# Reading a Nanobody Interface: Lecture Notes on a Competence Protein

The target is a competence protein from *Salipaludibacillus neizhouensis*; the sequence may be only one domain of it. The binder is a nanobody, and both chains are numbered sequentially as shown.

Target: MTENVHSSYKITNNTVALVPSYRFDSSTRVYETKKDLYVKQPSLEMIKTACLDGFANYDGRREAAIQTGAKRKVPIAIYPNQDIYAFPTHSPTHFDCHWLFFAHIQGFTSPKNQPRQSIVTFSNGSKLLLPVSTSVLEKQMYRTSLCILRRNQYWEQSRRIQ

Starting binder, the first baseline: EVQLVESGGGLVQPGGSLRLSCAASGFLIRFFAMSWVRQAPGKGLEWVSYINRGSNEINYADSVKGRFTISRDNSKNTLYLQMNSLRAEDTASYYCARLTFSGDEYDVWGQGTLVTVSS

A model of the two together, with the target as the first chain:
């Protein structure tokens, strides 16, 4: 039985991770809270499209995150009003780049004797093996959390200006 | 600037109660697992309680189970420790601490608040 391959995908609050599919017929394996699916659309294109739906282009969202000190592998506020933030594990153009959605991450550990890999546990209890160290994930989690903090501070300040 | 500031310590009689607060600034407490850790005079650090970032996993040291309650209020960016039925052996400096996202270590500590349980 052949899995259905979708031509495109719209990021939602159920989106957990965007992963290279490693298949000839798709670019991205999308993990959702209750299912996964294969998509022809590249993950970076999904991110860029979702940013436009949120009334800002990807470049503007990337530049805002750089103000938090991130120079590479920049976290992106996709739908910040819905608490949807994602960060890449590699350069977004890297063939092995994974995108992780901050709100769904519960924790991560190193596999035994594999210090360059990580096992991420998501809030739904599922796990994903990643080709990056826990140090990389730790840094990306902090960068993303700072982006969220600064956005909250901006909105609080704006509401008080009358 | 990442900072944790404890308050609510003081002198209390055995059997009494205190509520400790830990105010966080420079980060959102809802994104981090947090612990209370105490240090009795002249002794090492003793873990007291833990709450994960989703507040759906809470653990206590056996010495405080049933008497202490950890909680947090994300809207106030504050962690709490409700301490009931206090005993002399609960006398210590109490610290709140933020765990790294991996949970491997504590990367931010408060300066502590002293609790003295004495008649």
């Amino acid at each position: 039985m052949t899995e259905n391959v979708h031509s495109s995908y719209k990021i939602t609050n159920n989106t957990v991770a965007l992963v290279p599919s490693y298949r000839f017929d798709s670019s991205t394996r999308v993990y959702e809270t209750k299912k996964d699916l294969y998509v022809k659309q590249p993950s970076l294109e999904m991110i860029k499209t979702a940013c436009l739906d949120g009334f800002a282009n990807y470049d503007g969202r990337r530049e805002a995150a750089i103000q938090t000190g991130a120079k590479r592998k920049v976290p992106i506020a996709i739908y910040p009003n819905q608490d949807i933030y994602a960060f890449p594990t590699h350069s977004p153009t890297h063939f092995d780049c994974h995108w992780l959605f901050f709100a769904h991450i519960q924790g991560f550990t190193s596999p035994k004797n594999q210090p360059r890999q990580s096992i991420v546990t998501f809030s739904n209890g599922s796990k994903l093996l990643l080709p990056v160290s826990t140090s990389v994930l730790e840094k990306q989690m902090y960068r993303t959390s700072l982006c969220i903090l600064r956005r909250n501070q901006y909105w609080e300040q704006s509401r008080r200006i009358q | 600037e990442v900072q944790l500031v404890e308050s609510g310590g003081g002198l209390v009689q055995p059997g009494g109660s205190l509520r400790l607060s830990c105010a966080a600034s420079g980060f959102l407490i809802r994104f981090f697992a947090m612990s209370w850790v105490r240090q009795a005079p002249g002794k090492g650090l003793e873990w007291v309680s833990y709450i994960n970032r989703g507040s759906n996993e809470i653990n206590y040291a056996d010495s405080v189970k049933g008497r202490f309650t950890i909680s947090r209020d994300n809207s106030k960016n504050t962690l709490y420790l409700q301490m009931n039925s206090l005993r002399a052996e609960d006398t210590a400096s109490y610290y709140c601490a933020r765990l790294t996202f991996s949970g491997d270590e504590y990367d931010v500590w408060g300066q502590g608040t002293l609790v003295t349980v004495s008649s």

Every structure and binding outcome below is computed, with effects predicted by scoring modelled interfaces; nothing was measured.

## CDR1 and CDR3 at the target's helices

The first variant is Phe32Trp/Glu57Asn/Asp104Gln. In the baseline, Phe32 in CDR1 packs against the target's Tyr142, while Glu57 (CDR2) and Asp104 (CDR3) have no steady target contact. The sequence containing all three edits is predicted to bind the target more tightly, and it becomes the new baseline. Trp32 stays on Tyr142, Gln104 grazes the target's Phe108 and Thr109, and Asn57 still touches nothing. Nearby, binder Arg53 gives up packing on Gln106 but now hydrogen-bonds to the backbone of Phe102. A likely contributor is tryptophan's larger aromatic surface, though the three edits share the credit.

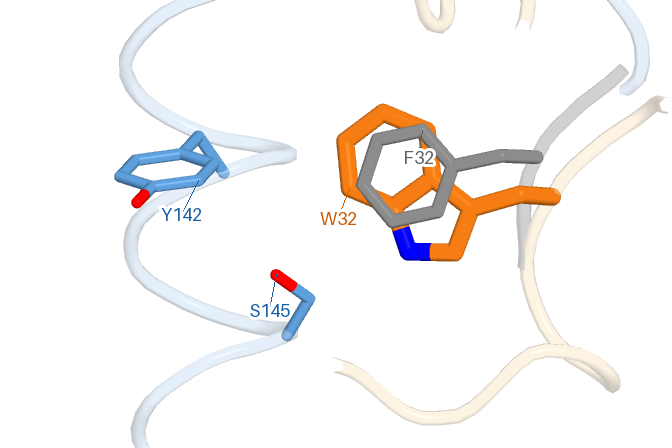
Close-up of Phe32Trp beside the target's Tyr142 and Ser145, with the old side chain gray, the new one orange and the target's residues blue. In every panel, a dashed line is a polar contact in that particular model; the description keeps to bonds found in a majority of the models.

Next comes Leu28Asn/Asn52Trp/Phe101Tyr. Leu28 (CDR1) packs on the target's Leu149, and Asn52 (CDR2) grazes Gln106. Phe101 (CDR3) sits among Phe102, Phe108, Glu138, Met141, Tyr142 and Ser145, and its backbone hydrogen-bonds to Glu138. The Leu28Asn/Asn52Trp/Phe101Tyr variant is a drop: it is predicted to bind far worse, and the baseline stands. The model settles on no trustworthy pose, so the new contacts can't be read. One plausible factor is polar asparagine replacing a greasy leucine.

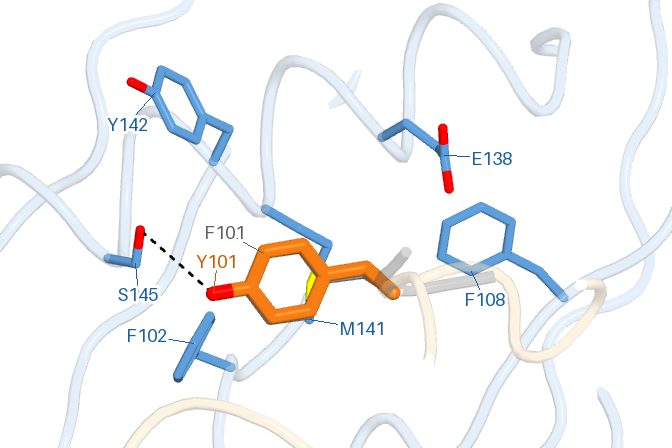
Close-up of Phe101Tyr with the target's Phe102, Phe108, Glu138, Met141, Tyr142 and Ser145.

Phe27Asn/Ser102Leu again pairs CDR1 with CDR3. Phe27 only grazes the target's Leu149. Ser102 packs on Phe108, pairs with it backbone to backbone, and makes a backbone hydrogen bond to Glu138. With both edits in place, the binder is predicted to underperform the baseline by a wide margin, so neither is kept. No reliable pose emerges. Leucine's extra bulk may disturb the close contact at 102, but the pairing leaves this unproven.

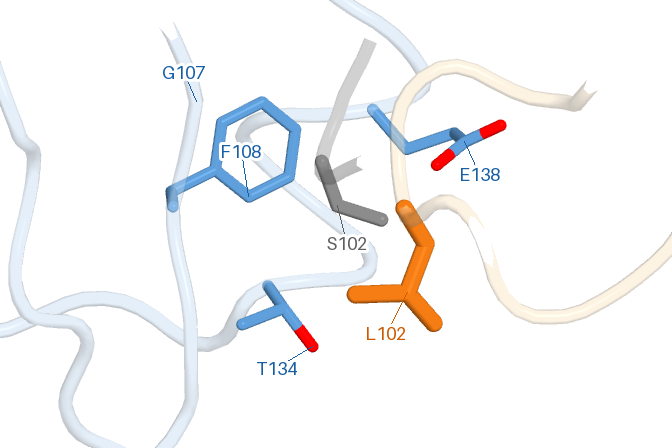
Close-up of Ser102Leu with the target's Gly107, Phe108, Thr134 and Glu138.

## The Asp83 contact and the CDR3 loop

Gly26Ile/Arg30Thr tests two CDR1 positions. Gly26 grazes the target's Leu149, and Arg30 forms a salt bridge with Asp83. In the model, the target associates with this variant about as readily as with the baseline, which is retained. Ile26 still grazes Leu149, while Thr30, having no charge, makes no steady contact. Binder Thr100 also loses its packing on Glu138. The salt bridge may contribute little, unless Ile26 is masking its loss.

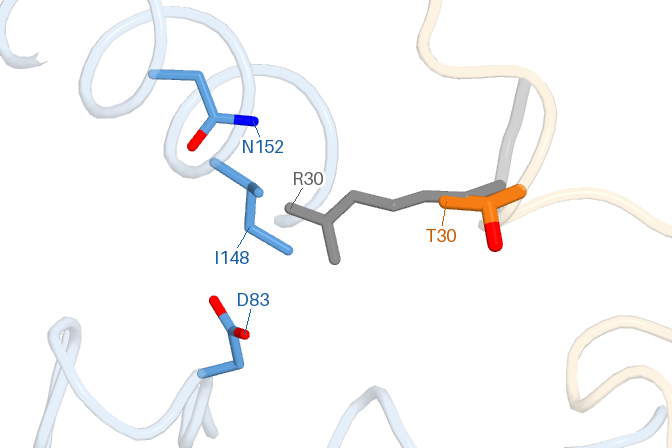
Close-up of Arg30Thr with the target's Asp83, Ile148 and Asn152.

Phe101Leu/Ser102Thr changes two CDR3 neighbors: Phe101, with its broad contacts from Phe102 to Ser145, and Ser102, with its backbone bonds to Phe108 and Glu138. Introducing this pair is predicted to lower affinity for the target sharply, and the baseline is unchanged. The model offers no pose worth interpreting. Leucine is greasy but lacks an aromatic ring, which may matter among so many target side chains; threonine's share is unknown.

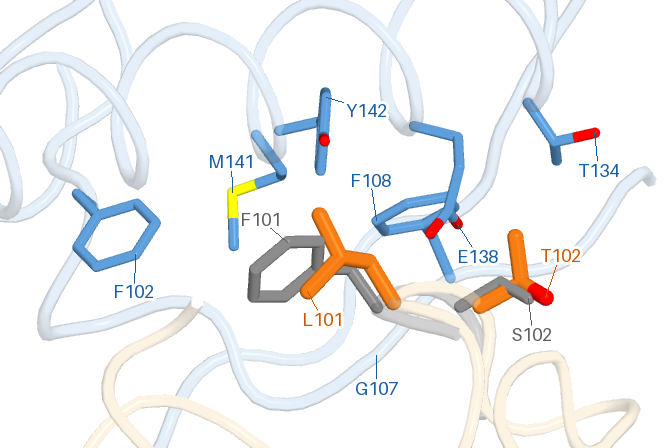
Close-up of Phe101Leu/Ser102Thr, the variant laid onto the earlier design's pose, with the target's Phe102, Gly107, Phe108, Thr134, Glu138, Met141 and Tyr142.

Gly26Ile/Arg30Glu/Phe101Tyr returns to three familiar positions: the light contact with Leu149, the salt bridge to Asp83 and the aromatic anchor of CDR3. Per the model, binding moves far downward relative to the baseline, which carries on. This time the contacts are legible. Tyr101 keeps Phe108, Glu138 and Met141 and gains Ile105, Gln106 and Gly107, but loses Phe102, Tyr142 and Ser145. Glu30 touches nothing steadily. The likely reason is that tyrosine's added polar hydroxyl suits the greasy surroundings poorly, though Glu30's negative charge may also hurt.

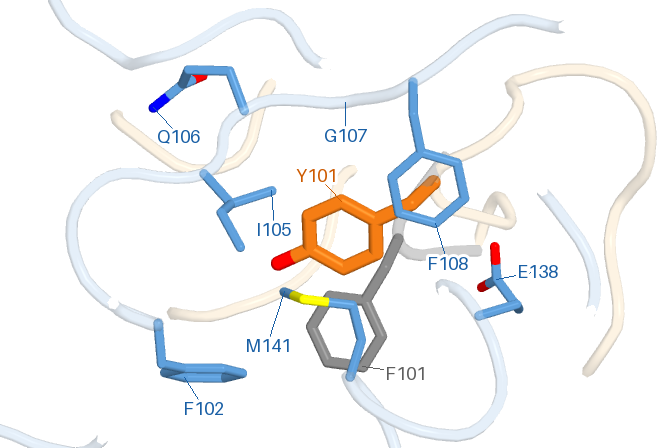
Close-up of Phe101Tyr with the target's Phe102, Ile105, Gln106, Gly107, Phe108, Glu138 and Met141.

Arg53Leu/Phe101Tyr joins CDR2 to CDR3. The Arg53 side chain hydrogen-bonds to the backbone of the target's Phe102 and Ile105 and packs on Phe102; Phe101 holds its usual cluster. The sequence containing both edits is predicted to bind the target much more loosely and is set aside. No dependable pose remains. Leucine cannot replace arginine's hydrogen bonds, a probable part of the loss alongside Tyr101.

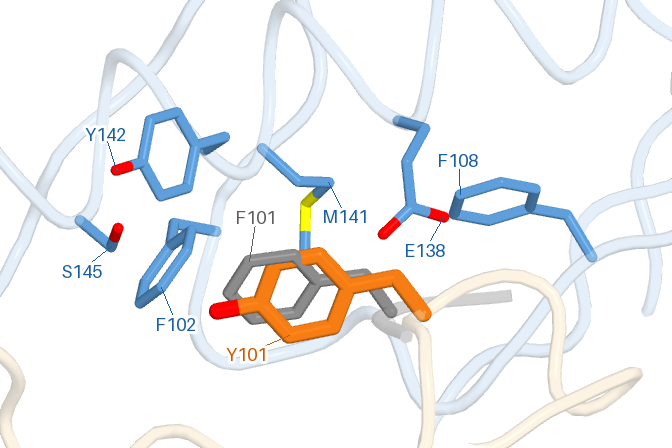
Close-up of Phe101Tyr, the variant laid onto the earlier design's pose, with the target's Phe102, Phe108, Glu138, Met141, Tyr142 and Ser145.

## CDR1 and CDR2 around Phe102

Arg30His/Phe31Ile alters adjacent CDR1 residues. Arg30 bridges to the target's Asp83, and Phe31 packs on Phe102 and Ile148. The Arg30His/Phe31Ile variant is a keeper: it is predicted to bind better and becomes the baseline. His30 makes no steady contact, while Ile31 keeps Phe102 and Ile148 and adds Ser145. Binder Leu28 now reaches Asn152 as well. The smaller, still greasy isoleucine probably fits this patch well, although the two edits were not separated.

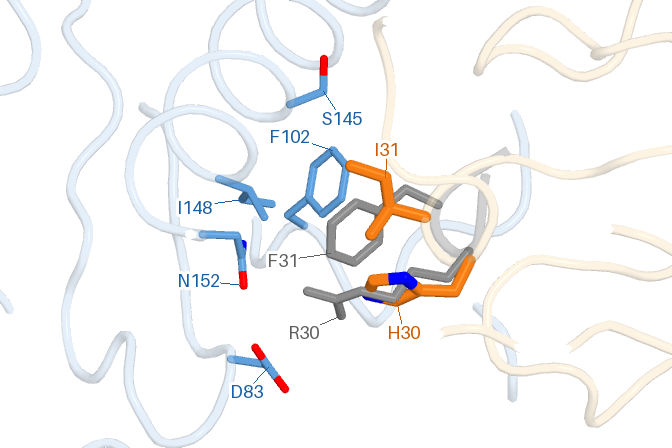
Close-up of Phe31Ile and Arg30His with the target's Asp83, Phe102, Ser145, Ile148 and Asn152.

Arg53Phe/Gln104Val comes next. Arg53 still hydrogen-bonds to the backbone of Phe102 and Ile105, and Gln104 lightly touches Phe108 and Thr109. With these edits in place, the binder is predicted to fall far short of the baseline, which holds. The pose is too uncertain to read. As with leucine, phenylalanine's side chain has no hydrogen bond to offer, a likely cost at 53.

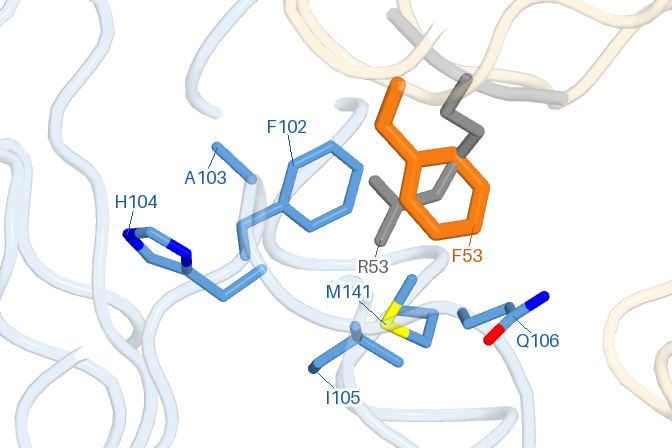
Close-up of Arg53Phe with the target's Phe102, Ala103, His104, Ile105, Gln106 and Met141.

In Leu28Ile/Arg53Lys, both replacements resemble the originals. Leu28 packs on the target's Ile148, Leu149 and Asn152; Arg53 makes the contacts just described. The modelled target associates more readily with this variant than with the baseline, so both edits are carried forward. Ile28 keeps all three neighbors. Lys53 still packs on Phe102, and its side chain hydrogen-bonds to the backbone of Phe102, Ala103 and Ile105, while its own backbone bonds to Gln106. Retaining a positive, hydrogen-bonding side chain at 53 plausibly helps.

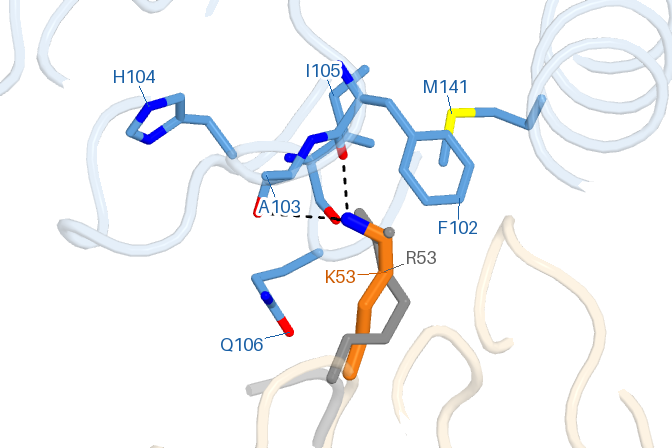
Close-up of Arg53Lys with the target's Phe102, Ala103, His104, Ile105, Gln106 and Met141.

Ile31Val/Lys53Arg/Thr100Arg touches all three CDRs. Ile31 packs on Phe102, Ser145 and Ile148, Lys53 holds its backbone bonds, and Thr100 grazes Glu138. Introducing these edits is predicted to lower affinity, and the baseline remains. Val31 keeps only Phe102, Arg53 loses the bonds to Ala103 and Gln106, and binder Asn52 loses its hydrogen bond to Gln106. Arg100 does gain a salt bridge with Glu138. Valine's smaller side chain may explain part of the deficit.

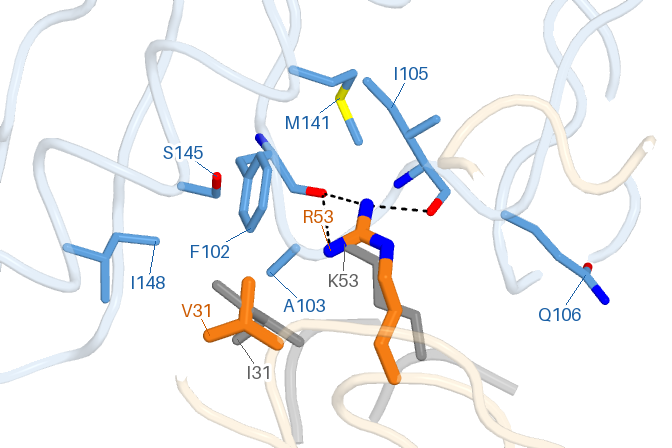
Close-up of Lys53Arg and Ile31Val with the target's Phe102, Ala103, Ile105, Gln106, Met141, Ser145 and Ile148.

## CDR2 and CDR3 around Gln106 and Phe108

Asn56Leu/Ser102Leu edits a light CDR2 contact with the target's Ser123 and the CDR3 serine bonded to Phe108 and Glu138. Per the model, binding moves downward from the baseline, and neither edit is adopted. Leu56 only grazes Gln106 and Ser123. Leu102 packs on Phe108 and Thr134 and keeps its backbone bond to Glu138, but loses the backbone pairing with Phe108; Phe101 loses its own bond to Glu138. Leucine's bulk at 102 is a reasonable suspect.

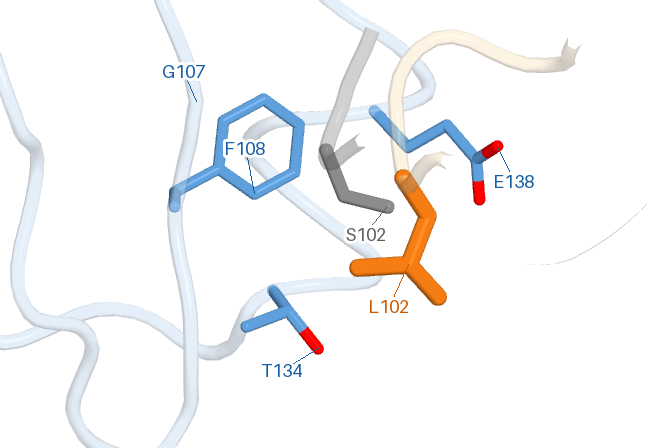
Close-up of Ser102Leu with the target's Gly107, Phe108, Thr134 and Glu138.

Phe27Trp/Phe101Ser/Ser102Gly changes the residue grazing Leu149 together with the two CDR3 neighbors. Phe101 packs on Phe102, Phe108, Met141, Tyr142 and Ser145. The sequence containing these edits is predicted to bind the target far more loosely, leaving the baseline as it was. No credible pose forms. Serine is small and polar, so losing the aromatic side chain at 101 is a likely factor.

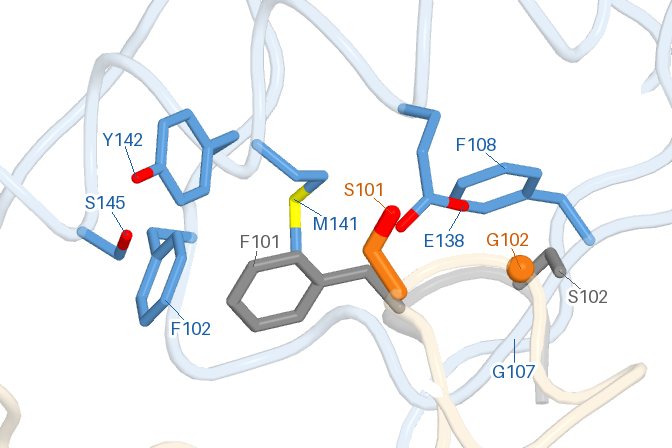
Close-up of Phe101Ser/Ser102Gly, the variant laid onto the earlier design's pose, with the target's Phe102, Gly107, Phe108, Glu138, Met141, Tyr142 and Ser145.

Asn52Arg/Ser102Leu looks at CDR2's Asn52, which packs on and hydrogen-bonds to the target's Gln106, together with Ser102. The Asn52Arg/Ser102Leu variant is a drop, predicted to bind far worse than the baseline. Arg52 merely grazes Gln106, its hydrogen bond gone. Leu102 again loses the backbone pairing with Phe108, and Ile31 leaves Ile148. Arginine's size may suit the spot at 52 less well than compact asparagine.

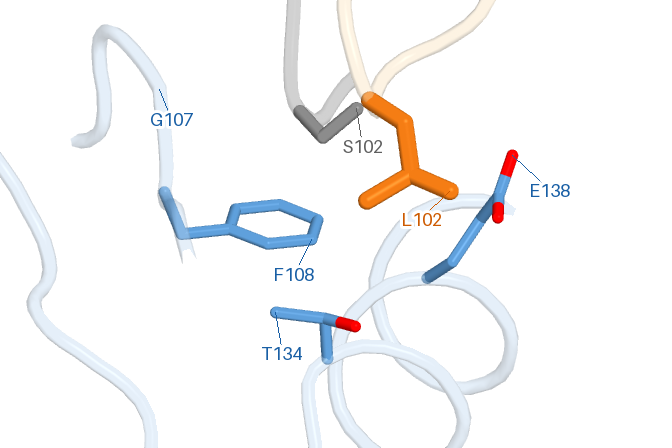
Close-up of Ser102Leu with the target's Gly107, Phe108, Thr134 and Glu138.

Ile28Asn/Asn52Leu/Phe101Leu strikes three contact residues: Ile28 on Ile148, Leu149 and Asn152; Asn52 on Gln106; and Phe101 in its cluster. With all three in place, the binder is predicted to underperform the baseline heavily and is not kept. Again the pose cannot be trusted. Polarity is now misplaced at both 28 and 52, a plausible but unisolated cause.

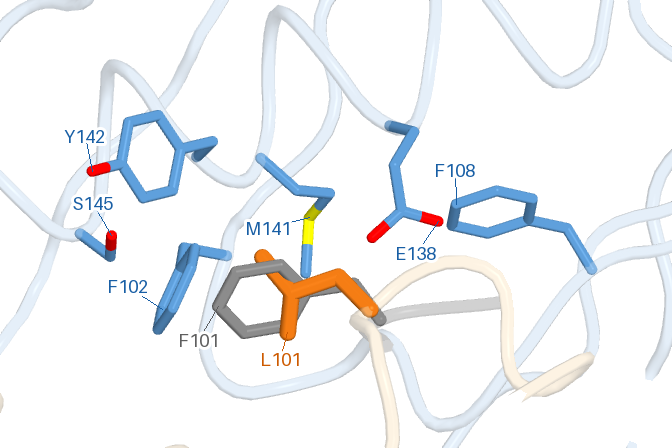
Close-up of Phe101Leu, the variant laid onto the earlier design's pose, with the target's Phe102, Phe108, Glu138, Met141, Tyr142 and Ser145.

The overall best is therefore the baseline set by Leu28Ile/Arg53Lys, predicted to bind far better than the starting design.

Best binder: EVQLVESGGGLVQPGGSLRLSCAASGFIIHIWAMSWVRQAPGKGLEWVSYINKGSNNINYADSVKGRFTISRDNSKNTLYLQMNSLRAEDTASYYCARLTFSGQEYDVWGQGTLVTVSS

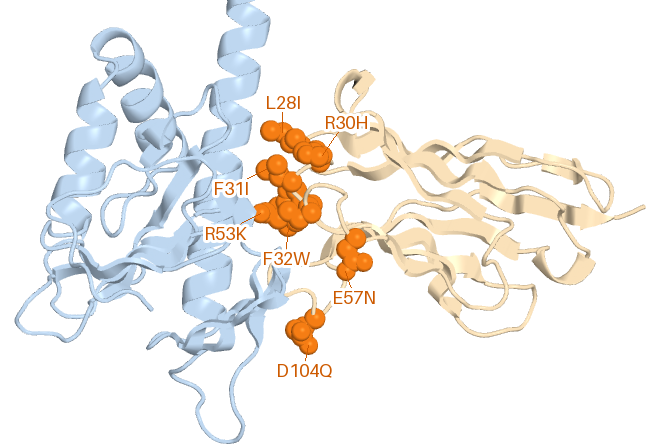
The whole final complex, target pale blue and binder pale orange, with side chains that differ from the start shown as orange spheres.

## What this target wants from a binder

The predictions favor phenylalanine at 101, amid the target's Phe102, Phe108, Met141, Tyr142 and Ser145. Tyrosine, leucine and serine there all accompany large losses, though never alone. Serine at 102 is also best left in place: leucine, threonine and glycine each appear only in weaker variants.

In CDR2, position 53 favors a positive side chain that can hydrogen-bond to the target's backbone around Phe102 to Ile105; lysine looks best, and leucine or phenylalanine should be avoided. Asparagine at 52 suits Gln106, and no replacement tried there fares well.

In CDR1, keep 28 and 31 greasy, with isoleucine at both, and avoid asparagine at 28. Tryptophan at 32 suits Tyr142. The salt bridge from 30 to Asp83 seems dispensable. Because every variant combined edits, these remain predicted preferences, not isolated effects.